# Fitting a nanobody to a T9SS type A sorting domain

The chemical problem at this site is that greasy and charged groups sit side by side. The target, a T9SS type A sorting domain-containing protein from an Ignavibacteria bacterium, presents strands and loops that mix aromatic and aliphatic side chains with threonines, acids and an arginine. A binder has to cover nonpolar surface without stranding polar groups away from water.

Target sequence: MRYDLPQDNFVTIRVYDILGKEVVTLVNENKEAGRYLVSFNAANFSSGIYFYTIQAGEYEHTRRMTMLK

Starting nanobody (VHH): EVQLVESGGGLVQPGGSLRLSCAASGFTIDDRNIAWFRQAPGKEREGVSGIIVILGRPYYADSVKGRFTISSDNAKNTVYLQMNSLRPEDTAVYYCARKRRVFQRSLDPEDVRYWGKGTLVTVSS

Modelled complex:
């Protein structure tokens, strides 16, 4: 999973299942501006549809992702 | 500019029905959490219902479950609140709201990022 951070900010990336339950937090820290690759370890999760949110400052975006095992 | 514009309020008899609309502009509702709150005279603003639009998942305060239905029409960028079996205690100004977090089912006013201007609903003989 890739994201671009245009300026230094506190970044939160959380993953949710189709019921809207948080299943993992991938990022929860201050990060410098830059481009990032975040790994998601699927070993403990079922195949299916998940959602992730990226929050940095006032911006929050949600994307669907499909887990295949 | 984020705006939420409510409409559909009015006077209705007890037992009647009313449908409120919340037209959003400045953002798309597709991946947002949109909720309805209400405030009766002399009371604190309280949560009524919300919808996690990306999941199609509605949630309700206990006091309105079974009587109110929230839905969305993403093509019109609009959220609706169908209010059935209305009671005098449902009389309030109803506010549309965009929640701060997409996946939060709370009906706490502190979790709201943007408020609409409100539409008055009066349930009276």
């Amino acid at each position: 999973m890739r994201y671009d951070l245009p300026q230094d900010n506190f970044v939160t990336i959380r993953v949710y299942d189709i019921l809207g339950k948080e299943v993992v937090t991938l990022v929860n820290e201050n990060k410098e501006a830059g481009r990032y690759l975040v790994s998601f370890n699927a070993a403990n999760f079922s195949s299916g549809i998940y959602f992730y949110t990226i929050q940095a400052g006032e911006y929050e975006h949600t994307r669907r992702m499909t887990m295949l095992k | 500019e984020v705006q939420l514009v409510e409409s559909g309020g009015g006077l209705v008899q007890p037992g009647g029905s009313l449908r409120l609309s919340c037209a959003a502009s400045g953002f798309t509702i597709d991946d947002r959490n949109i909720a309805w709150f209400r405030q009766a005279p002399g009371k604190e603003r309280e949560g009524v219902s919300g919808i996690i639009v990306i999941l199609g998942r509605p949630y309700y305060a206990d006091s309105v479950k079974g009587r109110f239905t929230i839905s969305s029409d993403n093509a019109k960028n609009t959220v609706y609140l169908q209010m059935n079996s209305l009671r005098p205690e449902d009389t309030a100004v109803y506010y549309c709201a965009r929640k701060r977090r997409v996946f939060q089912r709370s009906l706490d006013p502190e979790d709201v990022r943007y408020w609409g201007k409100g539409t008055l609903v009066t349930v009276s003989s």

Numbering is sequential along each chain and follows no antibody scheme. Every structure and effect here is computed rather than measured, resting on a prediction model's assessment of the interface. Each mutant is compared with the template, meaning the best design so far. The starting nanobody cannot be placed on the target with confidence.

## CDR3 and CDR2 opposite the site

If F103A is engineered into the binder's CDR3, the target is predicted to find it a looser partner. Neither version has a reliable pose, so no lost contact can be named. The mutation removes an aromatic ring, which may have offered useful nonpolar surface. F103 stays.

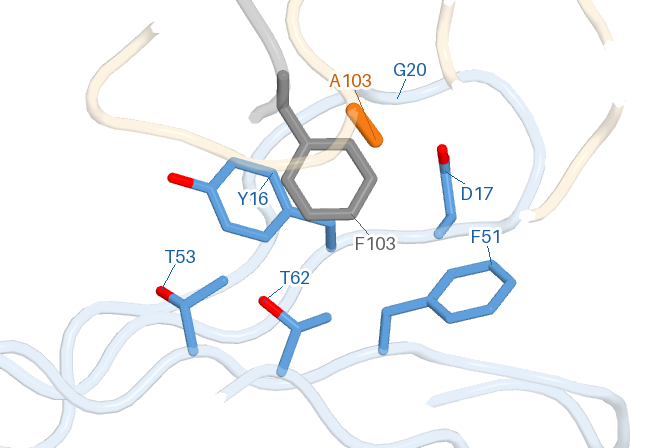
F103A near target Y16, F51, T53 and T62, with the old side chain in gray, the new one in orange and target residues in blue. The close-ups each come from a single predicted structure, whose polar contacts are dashed; some don't hold up in repeat predictions, and the text doesn't count them.

The binder with L55I, in CDR2, roughly matches the template in predicted binding. Placement remains uncertain for both. Isoleucine keeps leucine's size and hydrophobicity while moving the branch point, which may be why little changes. The template keeps L55.

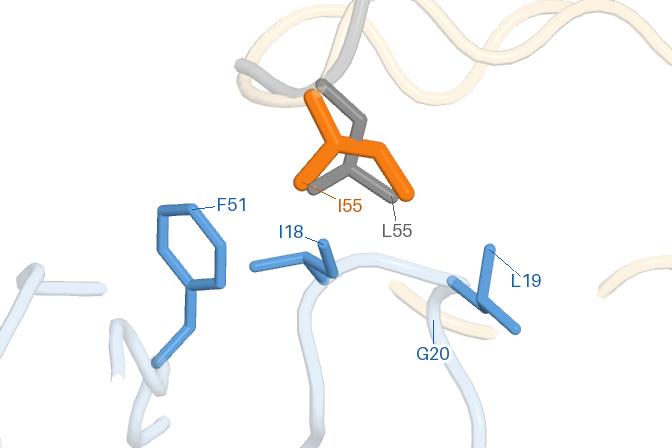
L55I with target I18, L19, G20 and F51.

The L55N mutant is computed to bind less strongly than the template. Again there is no trustworthy pose to read. Asparagine is close to leucine in size but polar, so beside the isoleucine result this suggests a preference for hydrocarbon here. The mutation is dropped.

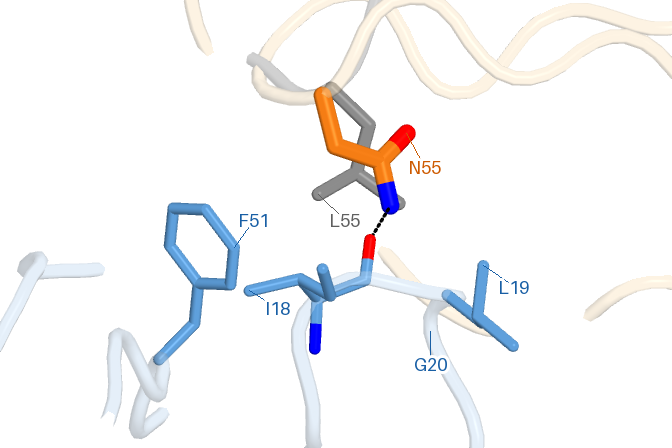
L55N with target I18, L19, G20 and F51.

With V102D in CDR3, the target is expected to find the binder a tighter partner. A credible pose now emerges. Binder D102 lies against target E60, makes a backbone hydrogen bond with it, and also hydrogen-bonds to target T62. Valine's side chain cannot form hydrogen bonds, so the new polar group plausibly helps fix the loop in place, despite bringing its negative charge close to that of E60. V102D enters the template.

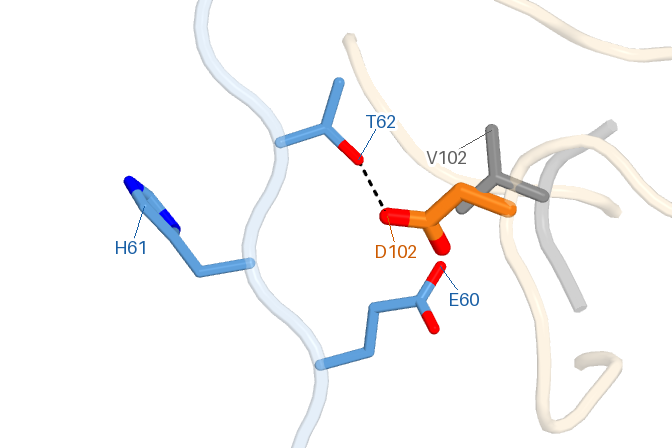
V102D beside target E60, H61 and T62.

## CDR2 at target F51 and the I18 to G20 loop

The binder with L55M falls far below the template in predicted binding. Binder L55 rests against target I18 and F51, whereas the methionine version has no dependable pose. Methionine is hydrophobic too, but longer, unbranched and more flexible. Taken with the isoleucine and asparagine mutants, this suggests that the spot suits a compact, branched hydrocarbon. L55 stays.

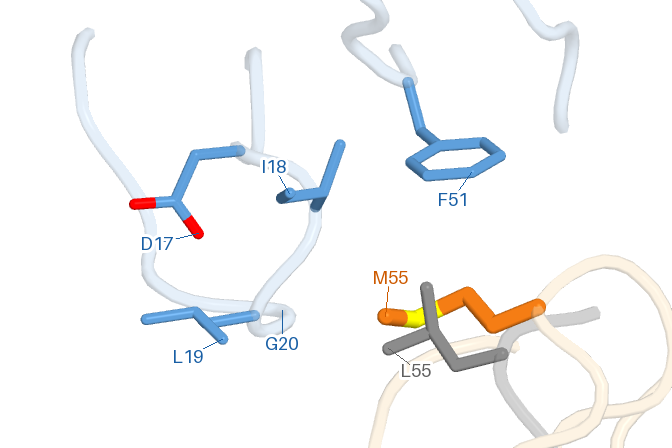
L55M with target D17, I18, L19, G20 and F51.

Next door, the I54S mutant is modelled to bind about as strongly as the template. Both isoleucine and the much smaller serine touch target F51, so a large hydrophobic side chain seems unnecessary for this contact. With no clear gain, the template keeps I54.

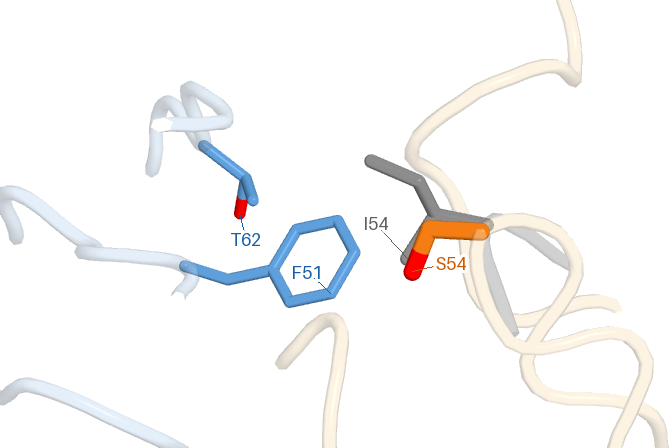
I54S with target F51 and T62.

Put R57I into CDR2, and the prediction is a tighter partner for the target. Binder R57 lies against target L19 and hydrogen-bonds to its backbone. Isoleucine gives up the bond but keeps the packing. A likely reading is that the exposed leucine is better served by a compact nonpolar neighbor than by a long, charged one that is costly to immobilize and desolvate. R57I joins V102D in the template.

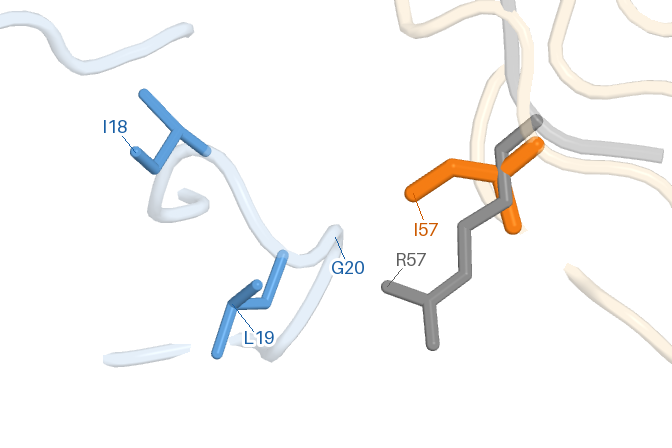
R57I beside target I18, L19 and G20.

## CDR3 over the target's strands

The binder with F103Y is predicted to underperform the template by a wide margin. Binder F103 nestles among target Y16, G20, F51, T53 and T62, and with tyrosine the complex can no longer be placed reliably. The only addition is a hydroxyl, which may lack room or a hydrogen-bonding partner there. Given the earlier alanine result, the site appears to want the ring without an extension. F103 is retained.

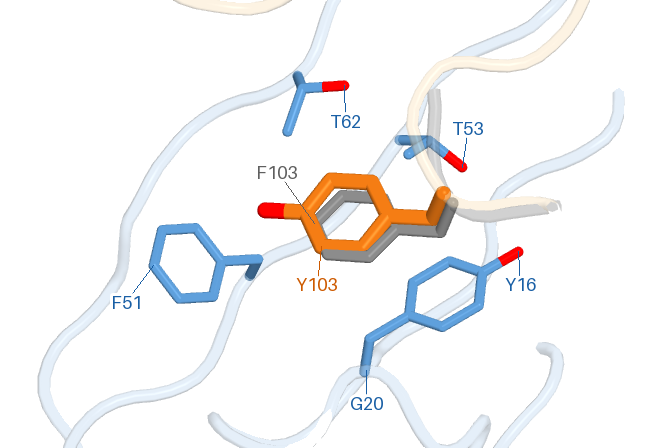
F103Y among target Y16, G20, F51, T53 and T62.

For R101Q, computed binding is much weaker than the template's. Binder R101 hydrogen-bonds to target Y16 and leans on E60, although it also sits near the positive R14. Glutamine would relieve that repulsion, yet the pose becomes uncertain. Arginine's reach and its charge near the acidic E60 may be worth more than the repulsion costs. R101 stays.

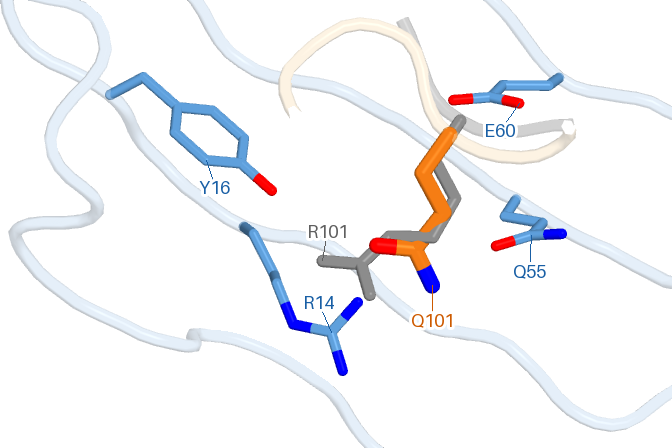
R101Q with target R14, Y16, Q55 and E60.

## CDR2 and CDR1 near target F51 and T62

If I54L goes into the binder, the target is expected to find it a looser partner. Leucine touches target F51 just as isoleucine does, and binder R101 even gains a contact with target R14, so the contacts do not explain the loss. Since serine is tolerated here, leucine's particular shape may be the trouble. The mutation is not kept.

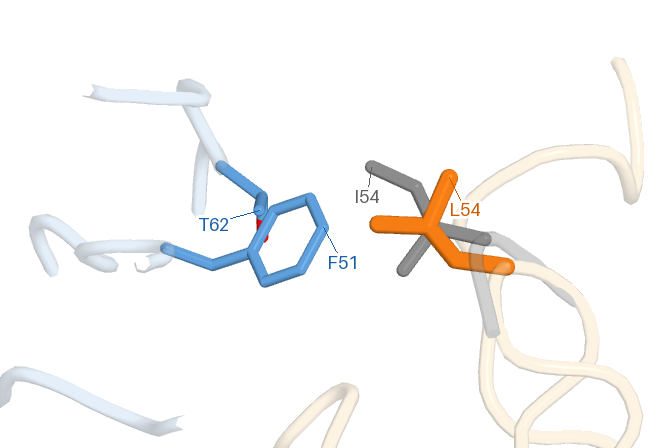
I54L with target F51 and T62.

The binder with D31T, in CDR1, outbinds the template in the prediction. Aspartate and threonine both only graze target T62, so no new contact accounts for the gain. A small neutral residue may simply sit more comfortably at the rim, or favor a useful loop shape. D31T is carried forward with V102D and R57I.

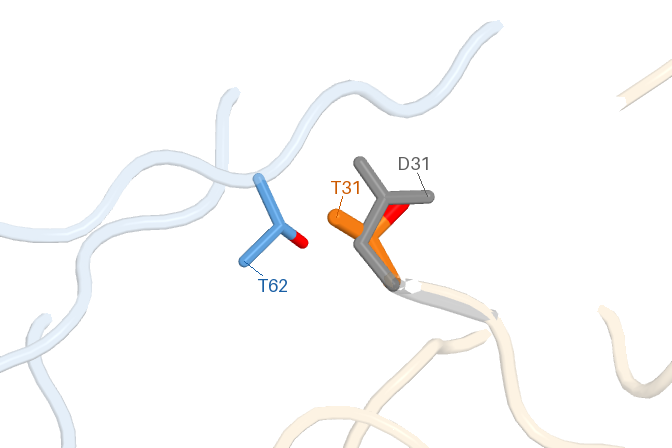
D31T near target T62.

## CDR3 and CDR1 along target E60 to T62

The D102W mutant is predicted to bind far less strongly than the template. Aspartate's hydrogen bonds with target E60 and T62 give way to a complex with no settled arrangement. The bulky indole probably cannot fit where the short carboxylate does, and it cannot accept hydrogen bonds in the same way. D102 stays.

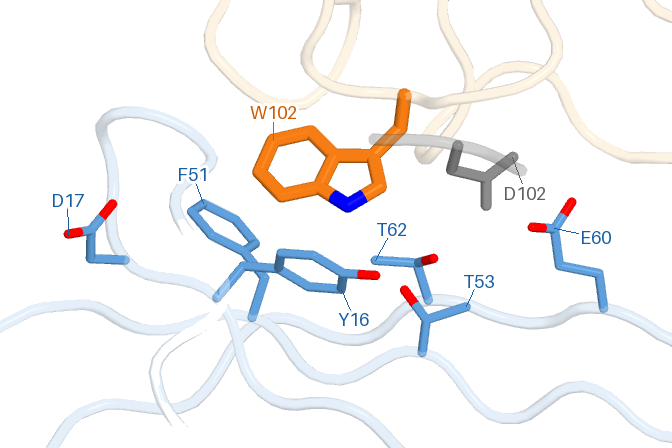
D102W with target Y16, D17, F51, T53, E60 and T62.

Engineer T31Q into the binder, and the modelled result is a much looser partner for the target. Glutamine, like threonine, just brushes target T62, leaving the large drop unexplained by contacts. Both residues are neutral, so removing aspartate's charge is evidently not enough, and threonine's short, branched shape may matter. T31 is retained.

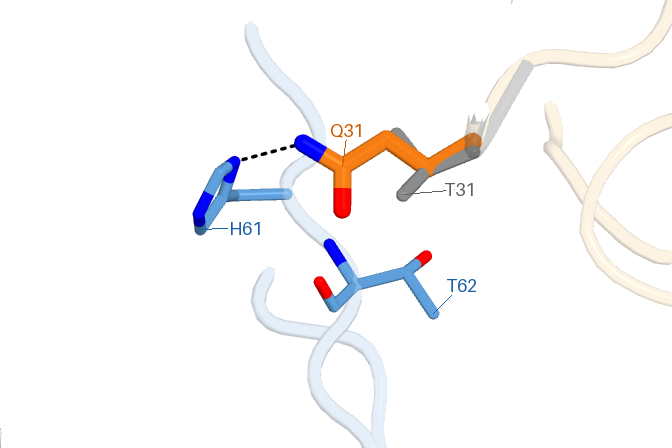
T31Q near target H61 and T62.

The binder with D102H underperforms the template in computed binding. Locally it looks attractive: histidine keeps the backbone hydrogen bond with target E60 and the bond to T62, adds one to the E60 backbone, touches H61 and removes the like-charge pairing. Elsewhere, however, binder R32 loses its hydrogen bond to the E60 backbone, and binder F103 loses contact with target G20. The larger ring seems to make its own contacts at its neighbors' expense. The template keeps D102.

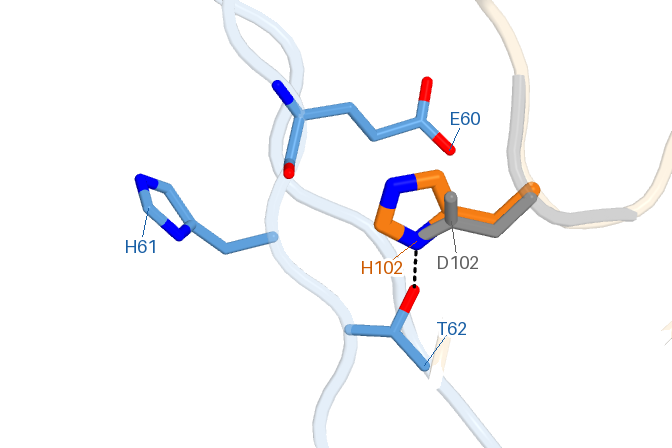
D102H beside target E60, H61 and T62.

For D102E, predicted binding is far weaker than the template's. Glutamate still hydrogen-bonds to target T62 and still puts negative charge near E60, but it loses the backbone hydrogen bond and the packing with E60. Binder T31 settles more closely against T62, without making up the difference. One extra methylene apparently keeps the electrostatic cost while spoiling the fit, so D102 remains.

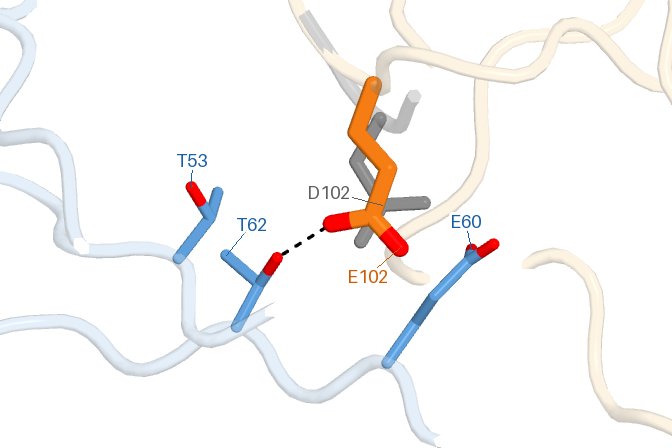
D102E with target T53, E60 and T62.

## CDR3 at the patch around target Y16 and F51

When F103A is engineered into the present template, the target is predicted to find it a far looser partner. This time the template has a pose to interpret, with the phenyl ring against target Y16, G20, F51, T53 and T62. A methyl group cannot span that surface, which probably explains why the mutant has no convincing placement. F103 stays.

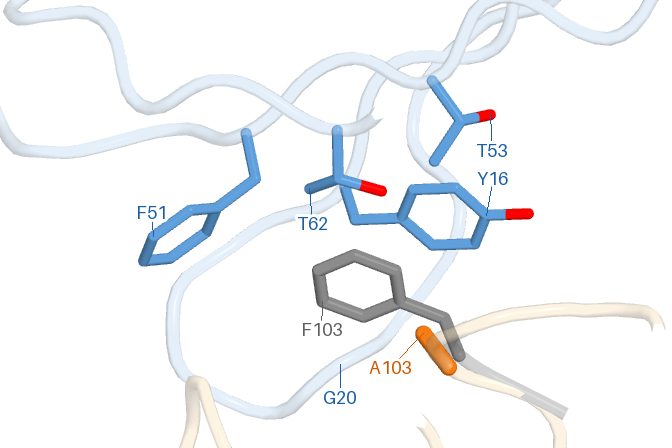
F103A laid onto the earlier design's pose, with target Y16, G20, F51, T53 and T62.

The binder with F103Q is expected to underperform the template badly. Its position on the target again becomes uncertain. Glutamine has more reach than alanine, but a flexible polar amide is likely a poor substitute for a flat hydrophobic ring beside target Y16 and F51. The mutation is discarded.

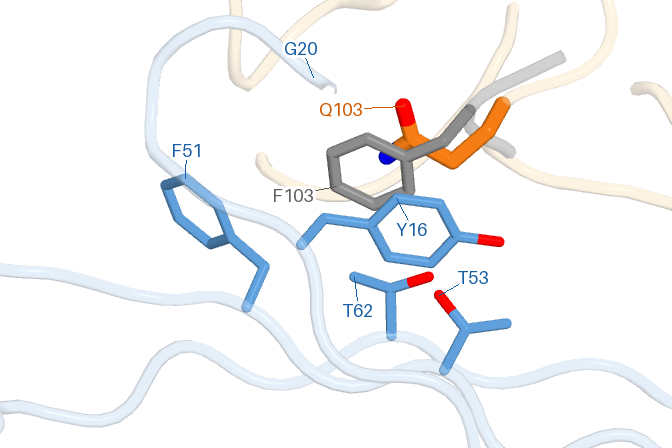
F103Q among target Y16, G20, F51, T53 and T62.

## The whole interface

The best design carries D31T, R57I and V102D. Its predicted binding is far better than the starting nanobody's, although the modelled interface is only moderately confident.

Final sequence: EVQLVESGGGLVQPGGSLRLSCAASGFTIDTRNIAWFRQAPGKEREGVSGIIVILGIPYYADSVKGRFTISSDNAKNTVYLQMNSLRPEDTAVYYCARKRRDFQRSLDPEDVRYWGKGTLVTVSS

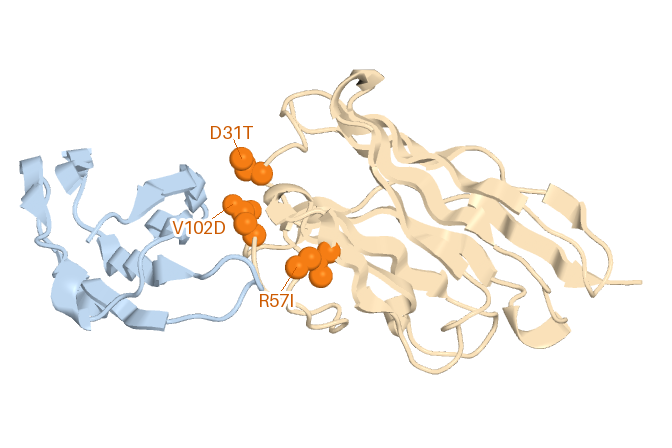
The final complex, with the target in pale blue, the binder in pale orange and side chains that differ from the start as orange spheres.

The predictions favor a CDR3 built around phenylalanine at binder position 103, covering the patch at target Y16 and F51. Beside it, they favor a short hydrogen-bonding aspartate at 102, against target E60 and T62, and arginine at 101. Both are preferred despite nearby like charges.

In CDR2, they favor branched hydrocarbons: leucine at 55 against target I18 and F51, and isoleucine at 57 against target L19. Position 54 accepts isoleucine or serine, while CDR1 does best with threonine at 31.

Other binder arginines complete the modelled interface, though no mutant tests them. R100 and R113 form salt bridges with target E58, while R32 and R105 hydrogen-bond to the backbones of target E60 and L19, respectively.

The predictions argue against shrinking the ring at 103 or adding polarity there, and against valine or the larger residues tried at 102. They also disfavor methionine or asparagine at 55, leucine at 54, and glutamine at 31 or 101. Overall, they favor a close match of side-chain length and shape, since even a conservative swap can carry a large computed cost.